# A nanobody against a Bacteroidota sorting domain

A lysine, flanked on its strand by a methionine and a histidine, marks this site on the secretion system C-terminal sorting domain-containing protein from Bacteroidota. All structures and outcomes here are model predictions, untested by experiment.

Target sequence: MVRISIFDLENDLLEQGLSSDHSDNSMLEIYPNPTSSSIRIKNLFSTFEQSAFILYDMTGRVVMKHQIPNGIFTFELDLGMLANGVYQLQIRTANTLQTRKIILEH

Starting nanobody: DVQLVESGGGLVQAGGSLGLSCAASGTIGRNLAMGWYRQAPGKQREMVATSFSAGGTLYADSAKGRFTISRDNAKNTVYLQMNSLKPEDTAVYYCNYVELVSPDDDNNYWGQGTQVTVSS

A model of the two together, with the target as the first chain:
């Protein structure tokens, strides 16, 4: 039973469940990745609303965290001050939680 | 505890410019961000601009192209340069300091606010 609510509600507690078996909730584009400095996060079909991001380094340490302004489609994060490596970017909305691997090489 | 001291508010004519500053003092933990929020009468407080300690910025759409946030980490101070001001920018502007407590928890400190009034 797959319905619109399954994409949002089942995954409130678990990040990996957020991707609900290949739903089109993959509405975020993050580029460039790999990046040498900045990434752009774009919500393809809607504005960000009641949303936040957290960036973790590979040891699980939080390196950035903030609310995303309501009503925008895109924002940019400058990662140029961070060490080269792999980071996890978590984007939380009211109904979804998505995690993406970011590769920083400069 | 973090104490925030804001300055720079005031009255300015439309099209004018105003600079705000906010210095943080006291027991300084790990800062994630410093920024500016504003609240106009009858509206919810909204983010205007944020500067991350790790680098980078975020701007509200209403601020892009007109406002510039900057910081001096050595002084634990954040600045907001506001250009091309409009009457709709009239609000109380609040400094925000975000301190990381744990991966799932952070403290938010707020200044007392400074009034910005833009006359037509």
């Amino acid at each position: 039973m797959v319905r619109i609510s399954i994409f949002d509600l089942e995954n409130d507690l678990l990040e990996q469940g957020l991707s609900s078996d290949h739903s089109d909730n993959s509405m975020l584009e993050i580029y460039p990745n790999p990046t040498s400095s900045s990434i752009r996060i774009k919500n393809l079909f809607s504005t960000f609303e009641q949303s936040a991001f957290i960036l973790y380094d590979m040891t699980g340490r939080v390196v950035m965290k903030h609310q995303i302004p309501n009503g925008i489609f895109t924002f940019e994060l400058d990662l140029g001050m961070l060490a080269n490596g792999v980071y996890q970017l978590q984007i939380r909305t009211a109904n979804t939680l998505q995690t993406r691997k970011i590769i920083l090489e400069h | 505890d973090v104490q925030l001291v804001e300055s720079g508010g005031g009255l300015v004519q439309a099209g004018g410019s105003l600079g705000l500053s906010c210095a943080a003092s006291g027991t300084i933990g790990r800062n994630l961000a410093m920024g500016w929020y504003r609240q106009a009468p009858g509206k919810q407080r909204e983010m205007v601009a944020t500067s991350f300690s790790a680098g980078g910025t975020l701007y509200a759409d209403s601020a892009k192209g007109r406002f510039t946030i900057s910081r001096d980490n050595a002084k634990n101070t954040v600045y907001l340069q506001m250009n091309s001001l409009k009457p709709e920018d009239t609000a109380v502007y609040y400094c925000n300091y975000v301190e990381l407590v744990s991966p799932d928890d952070d403290n938010n400190y707020w200044g007392q606010g400074t009034q910005v009034t833009v006359s037509s």

Numbering runs sequentially along each chain, without an antibody scheme. Initially, the binder's CDR2 lies against the target's Phe53, Met64, His66 and Phe75, while CDR3 meets target Val62 and forms a salt bridge from Asp106 to target Lys65. Mutations are always in the binder, and each design is compared with the working design, the best so far.

## P103A/D105N

Q: Is the P103A/D105N variant predicted to hold the target as well as before?

A: Yes, and even better. In CDR3, Pro103 rests against target Val62, whereas Ala103 makes a backbone hydrogen bond to target Lys65. Removing proline's ring frees the backbone, which may allow this bond. Position 105 only grazes Lys65 either way. Elsewhere, binder Phe52 gains contact with Lys65 and binder Met47 leaves target Pro69. Both mutations enter the working design.

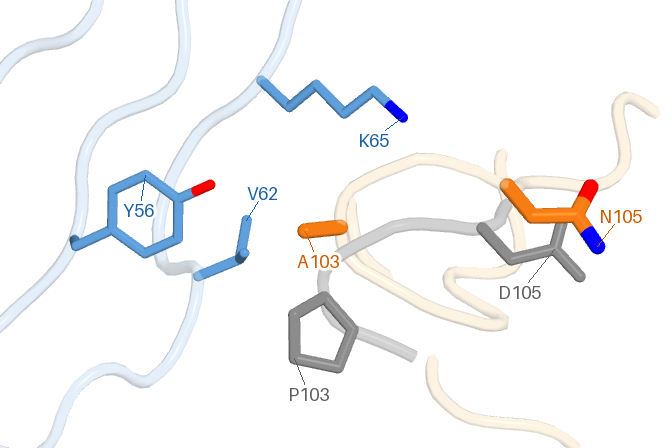
P103A/D105N near target Tyr56, Val62 and Lys65, with old side chains gray, new ones orange and target residues blue. Here and below, any dashes link polar atoms that lie close in one sampled model; the discussion ignores those that don't recur across predictions.

## F52Y/N108Q

Q: Which way does predicted affinity move with F52Y/N108Q?

A: Upward. In CDR2, Tyr52 keeps phenylalanine's contacts with target Met64 and Lys65, drops His66, and hydrogen-bonds to the Lys65 backbone. Its hydroxyl plausibly suits the strand's polar backbone. Position 108 in CDR3 has no lasting contact either way. Binder Leu32 gains target Val62 and Val63, while binder Thr50 loses its hold on His66. Both mutations stay.

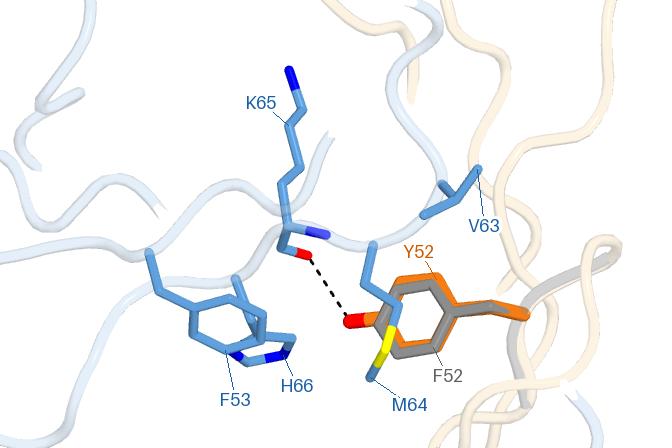
F52Y beside target Met64, Lys65 and His66, with the old binder laid onto the new pose.

## G56A/D104M

Q: With G56A/D104M, is modelled binding tightened or loosened?

A: Loosened, by the look of it. Ala56 in CDR2 presses against target Met64 and Leu82, which glycine only skims. Met104 in CDR3 lies against target Ile54 and Arg92 but gives up aspartate's salt bridge to that arginine. The lost charge pair may outweigh the added nonpolar contact. Neither mutation is kept.

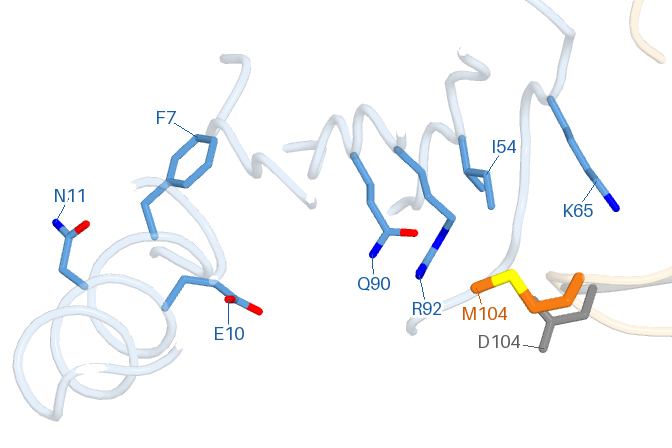
D104M near target Ile54 and Arg92.

## T50V/T57I

Q: Should the T50V/T57I variant still grip the target as well?

A: Yes, and the prediction improves. In CDR2, Ile57 retains threonine's backbone-to-backbone hydrogen bond with target Asp78 and adds packing against it, perhaps sheltering the bond from water. Position 50 just brushes target His66 before and after. Both mutations carry forward.

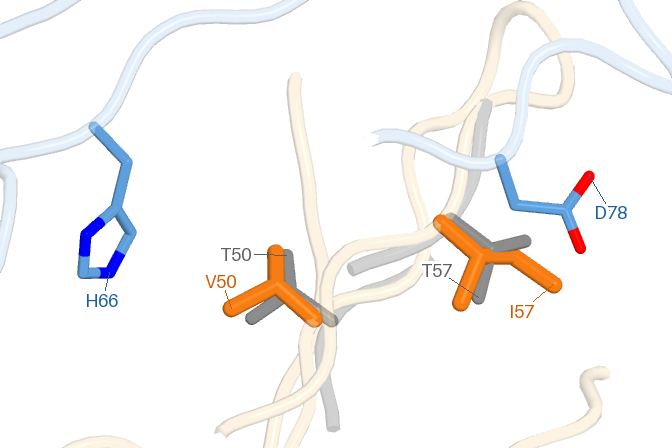
T50V/T57I with target His66 and Asp78.

## L32N/V101L

Q: Where does computed affinity go with L32N/V101L?

A: Up. Asn32 in CDR1 gives up leucine's contacts with target Val62, Val63 and Lys65, and position 101 in CDR3 has no steady partner either way. However, the pose shifts, and binder Asn31 now meets target Arg61 and hydrogen-bonds to the Val62 backbone. The benefit may therefore be indirect. The working design takes both mutations.

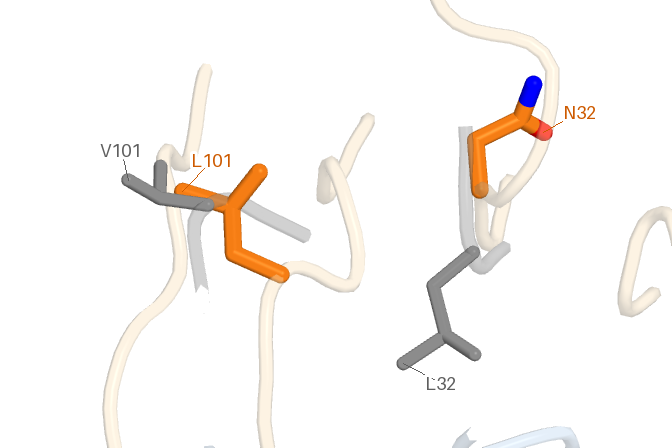
L32N/V101L, with the old binder laid onto the new pose and no target residue near enough to draw.

## Y52L/D106N

Q: Is Y52L/D106N predicted to tighten or loosen binding?

A: To loosen it greatly. The variant cannot be placed reliably, so its contacts are unknown. Leucine lacks Tyr52's ring and hydroxyl, and asparagine lacks Asp106's charge, so both residues' bonds to target Lys65 are probably compromised. The pair is dropped.

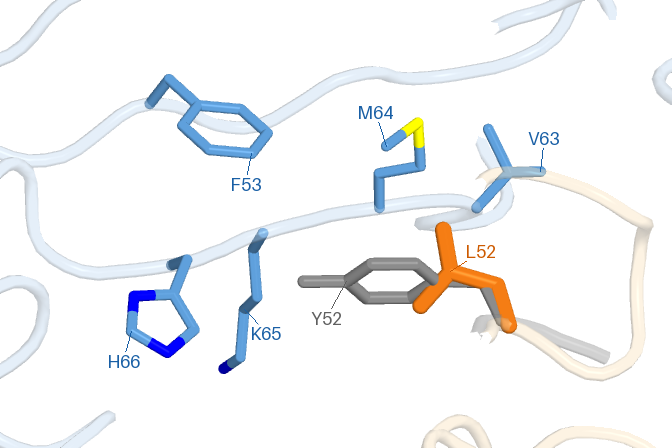
Y52L near target Met64 and Lys65, with the variant laid onto the earlier pose.

## G55A/A103N

Q: Does the G55A/A103N variant hold on as well in the model?

A: No, far less well. Gly55 in CDR2 skims target Asp78, Met81 and Leu82, and alanine settles against Met81. Asn103, however, loses the backbone hydrogen bond to target Lys65. That loss, or a need for glycine's flexibility at 55, could be responsible. The working design stands.

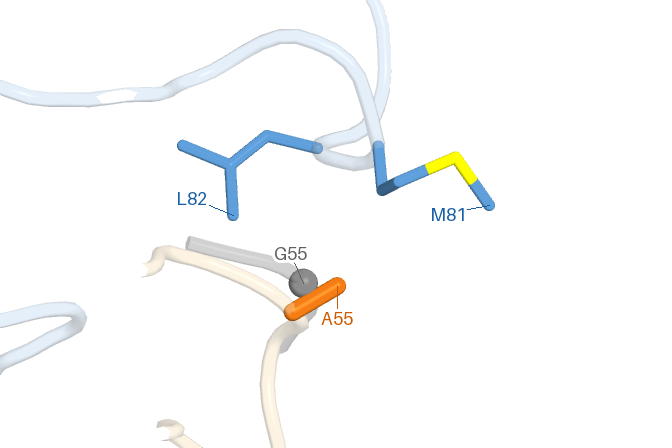
G55A beside target Met81 and Leu82.

## N31A/D106I

Q: In which direction does expected affinity move with N31A/D106I?

A: Downward. Ala31 loses asparagine's contact with target Arg61 and its hydrogen bond to the Val62 backbone, while Ile106 loses the salt bridge to target Lys65. Neither nonpolar replacement finds a new partner, which likely explains the decline. Both are discarded.

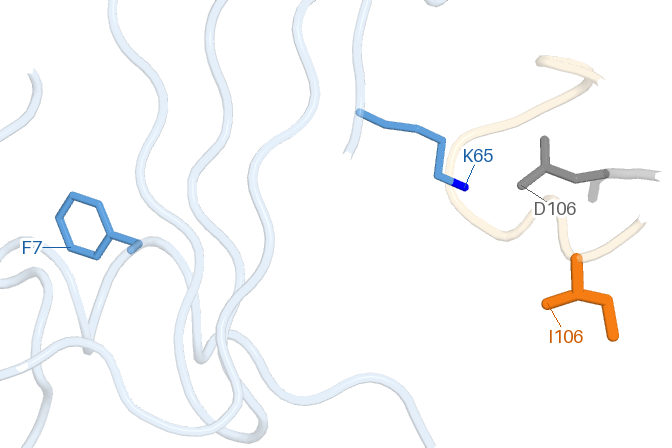
D106I near target Phe7 and Lys65.

## L58W/Q108Y

Q: With L58W/Q108Y, is predicted binding tighter or looser?

A: Much looser, it seems. Trp58 in CDR2 keeps leucine's contacts with target Phe53 and His66, adds Pro69, Phe75 and Leu77, and hydrogen-bonds to the Glu76 backbone. Tyr108 loses only glutamine's faint touch on target Ser5, Ile6 and Phe7. These contacts do not explain the result. Neither mutation is retained.

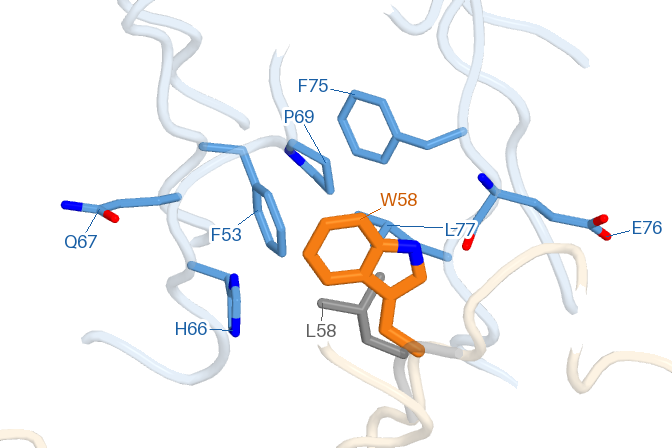
L58W among target Phe53, His66, Pro69, Phe75, Glu76 and Leu77.

## V50P/G56N

Q: Is the V50P/G56N variant expected to keep its hold?

A: No, it holds far less well, with no dependable pose. Val50 and Gly56 make only slight contact with the target, so the cause may be structural: proline could distort the start of CDR2, or asparagine could crowd target Met64 and Leu82. Both are set aside.

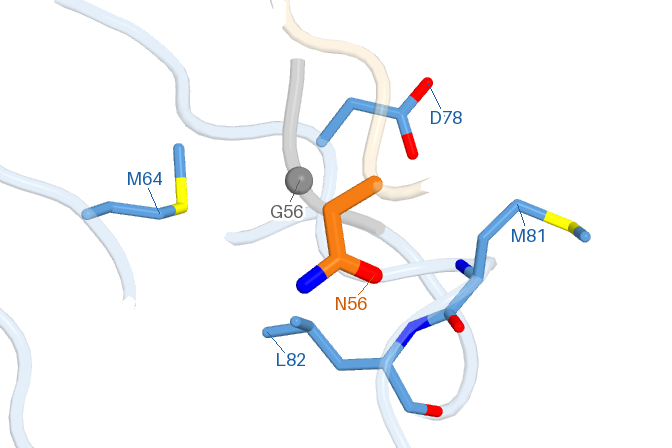
G56N near target Met64, Asp78 and Leu82, with the variant laid onto the earlier pose.

## Y52W/N96G

Q: Which way does modelled affinity go with Y52W/N96G?

A: Sharply down, and the pose is uncertain. Tryptophan is aromatic but may not reproduce tyrosine's fit against target Met64 and Lys65. Asn96, at the base of CDR3, has no steady target contact, though glycine there might destabilize the loop. The working design is unchanged.

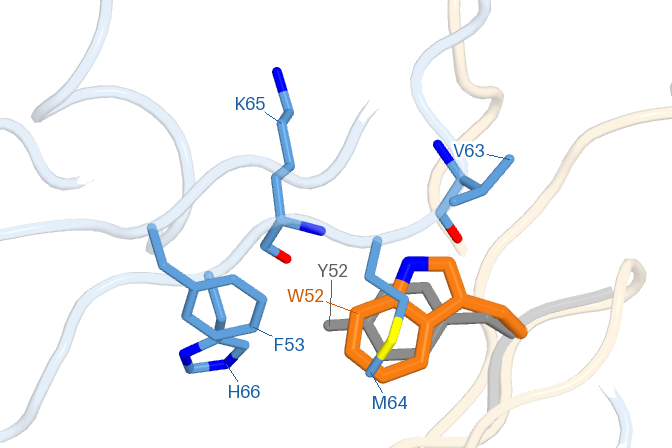
Y52W near target Met64, Lys65 and His66, with the variant laid onto the earlier pose.

## Y52E/D104F

Q: Does Y52E/D104F tighten or loosen computed binding?

A: It appears to loosen it severely, leaving no trustworthy pose. Glutamate puts a charge where a ring lay against target Met64, and phenylalanine cannot form Asp104's salt bridge to target Arg92. Either could be costly, and neither is adopted.

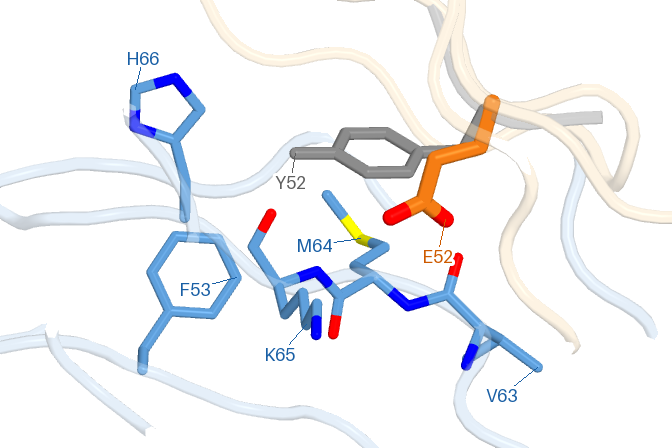
Y52E near target Met64 and Lys65, with the variant laid onto the earlier pose.

## G56E/S102M

Q: Is the G56E/S102M variant predicted to hold on as before?

A: No, much less well, and its placement is unresolved. Glu56 would bring bulk near target Met64 and Leu82, and like charge near Asp78. Met102 might disturb the CDR3 backbone hydrogen bond that serine makes to target Lys65. The pair is rejected.

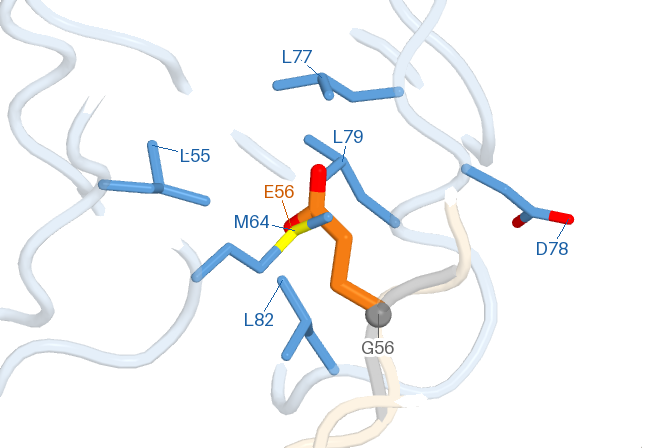
G56E near target Met64, Asp78 and Leu82, with the variant laid onto the earlier pose.

## L58V/A103L

Q: How does predicted affinity move with L58V/A103L?

A: Steeply downward. The shorter Val58 keeps target His66 but loses Phe53. Leu103 trades the backbone bond to target Lys65 for contact with Ile54 and Arg92. As the pose shifts, binder Tyr52 gains target Val63 and binder Leu100 gains Val62, but binder Ile57 stops packing against Asp78. The new contacts apparently cannot compensate, and neither mutation stays.

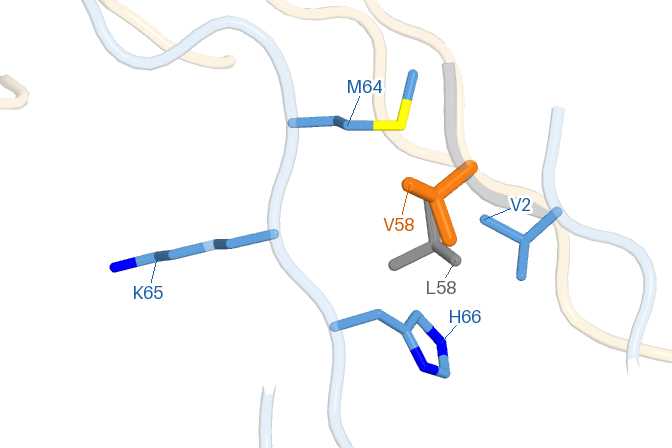
L58V near target Met64, Lys65 and His66, with the old binder laid onto the new pose.

## G55L/Q108M

Q: With G55L/Q108M, is the modelled grip tightened or loosened?

A: Greatly loosened, by the look of it. Both positions lose their light contacts with the target, the pose shifts, and binder Ile57 no longer rests against target Asp78. Leucine may be too bulky for the space glycine occupies beside target Met81 and Leu82. Both mutations are dropped.

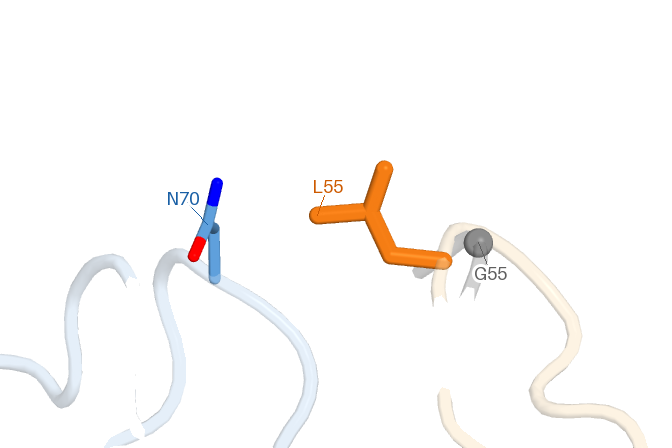
G55L with target Asn70, the old binder laid onto the new pose.

## L58Q/D106K

Q: Should the L58Q/D106K variant still hold the target as well?

A: No, the predicted hold is far weaker, and no credible pose emerges. Glutamine puts a polar group where leucine meets target Phe53 and His66, while Lys106 would face target Lys65 with like charge in place of a salt bridge. Neither is kept.

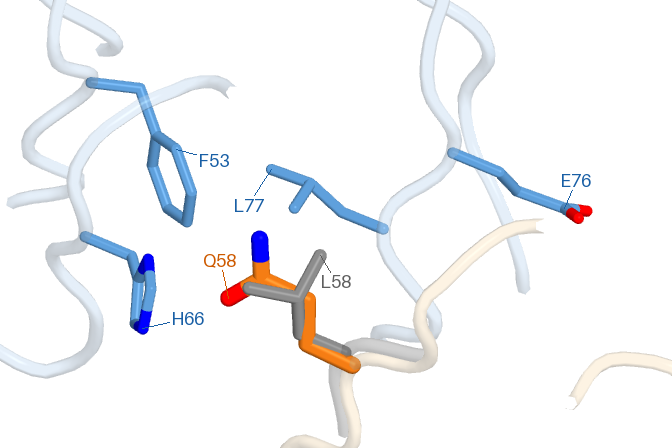
L58Q near target Phe53 and His66, with the variant laid onto the earlier pose.

## The resulting design

The best design carries L32N/T50V/F52Y/T57I/V101L/P103A/D105N/N108Q. It is predicted to bind far better than the start, with a confidently modelled interface.

Final sequence: DVQLVESGGGLVQAGGSLGLSCAASGTIGRNNAMGWYRQAPGKQREMVAVSYSAGGILYADSAKGRFTISRDNAKNTVYLQMNSLKPEDTAVYYCNYVELLSADNDNQYWGQGTQVTVSS

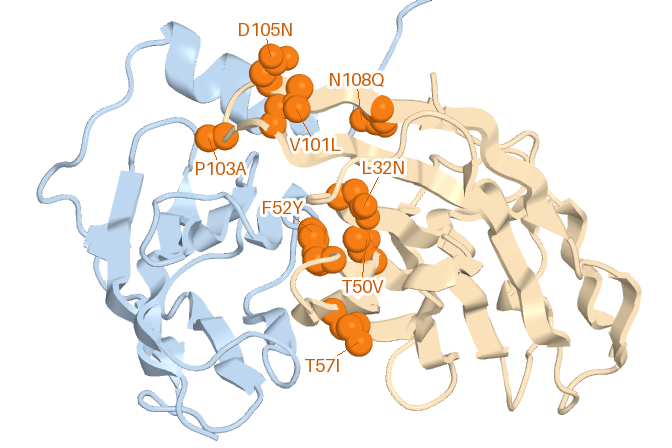
The final complex, with the target pale blue, the binder pale orange and side chains that differ from the start as orange spheres.

## What the predictions favor

Mutations come in pairs, so individual preferences are inferences. The predictions favor surrounding target Lys65 with the binder's tyrosine at 52, aspartate at 106, and backbone hydrogen bonds from the small Ser102 and Ala103. Binder Asp104 supplies a negative charge for target Arg92, and Asn31 a polar partner for the Val62 backbone.

In CDR2, the models favor isoleucine at 57 against target Asp78, medium-sized, nonpolar leucine at 58 against Phe53 and His66, and glycine at 55 and 56. The binder's framework also takes part: Tyr37 and Met47 meet target His66, and Lys64 pairs with target Glu76.

The predictions argue against removing the charges at 104 and 106, replacing Tyr52, enlarging positions 55, 56 or 103, and giving up polar bonds merely to add nonpolar contact.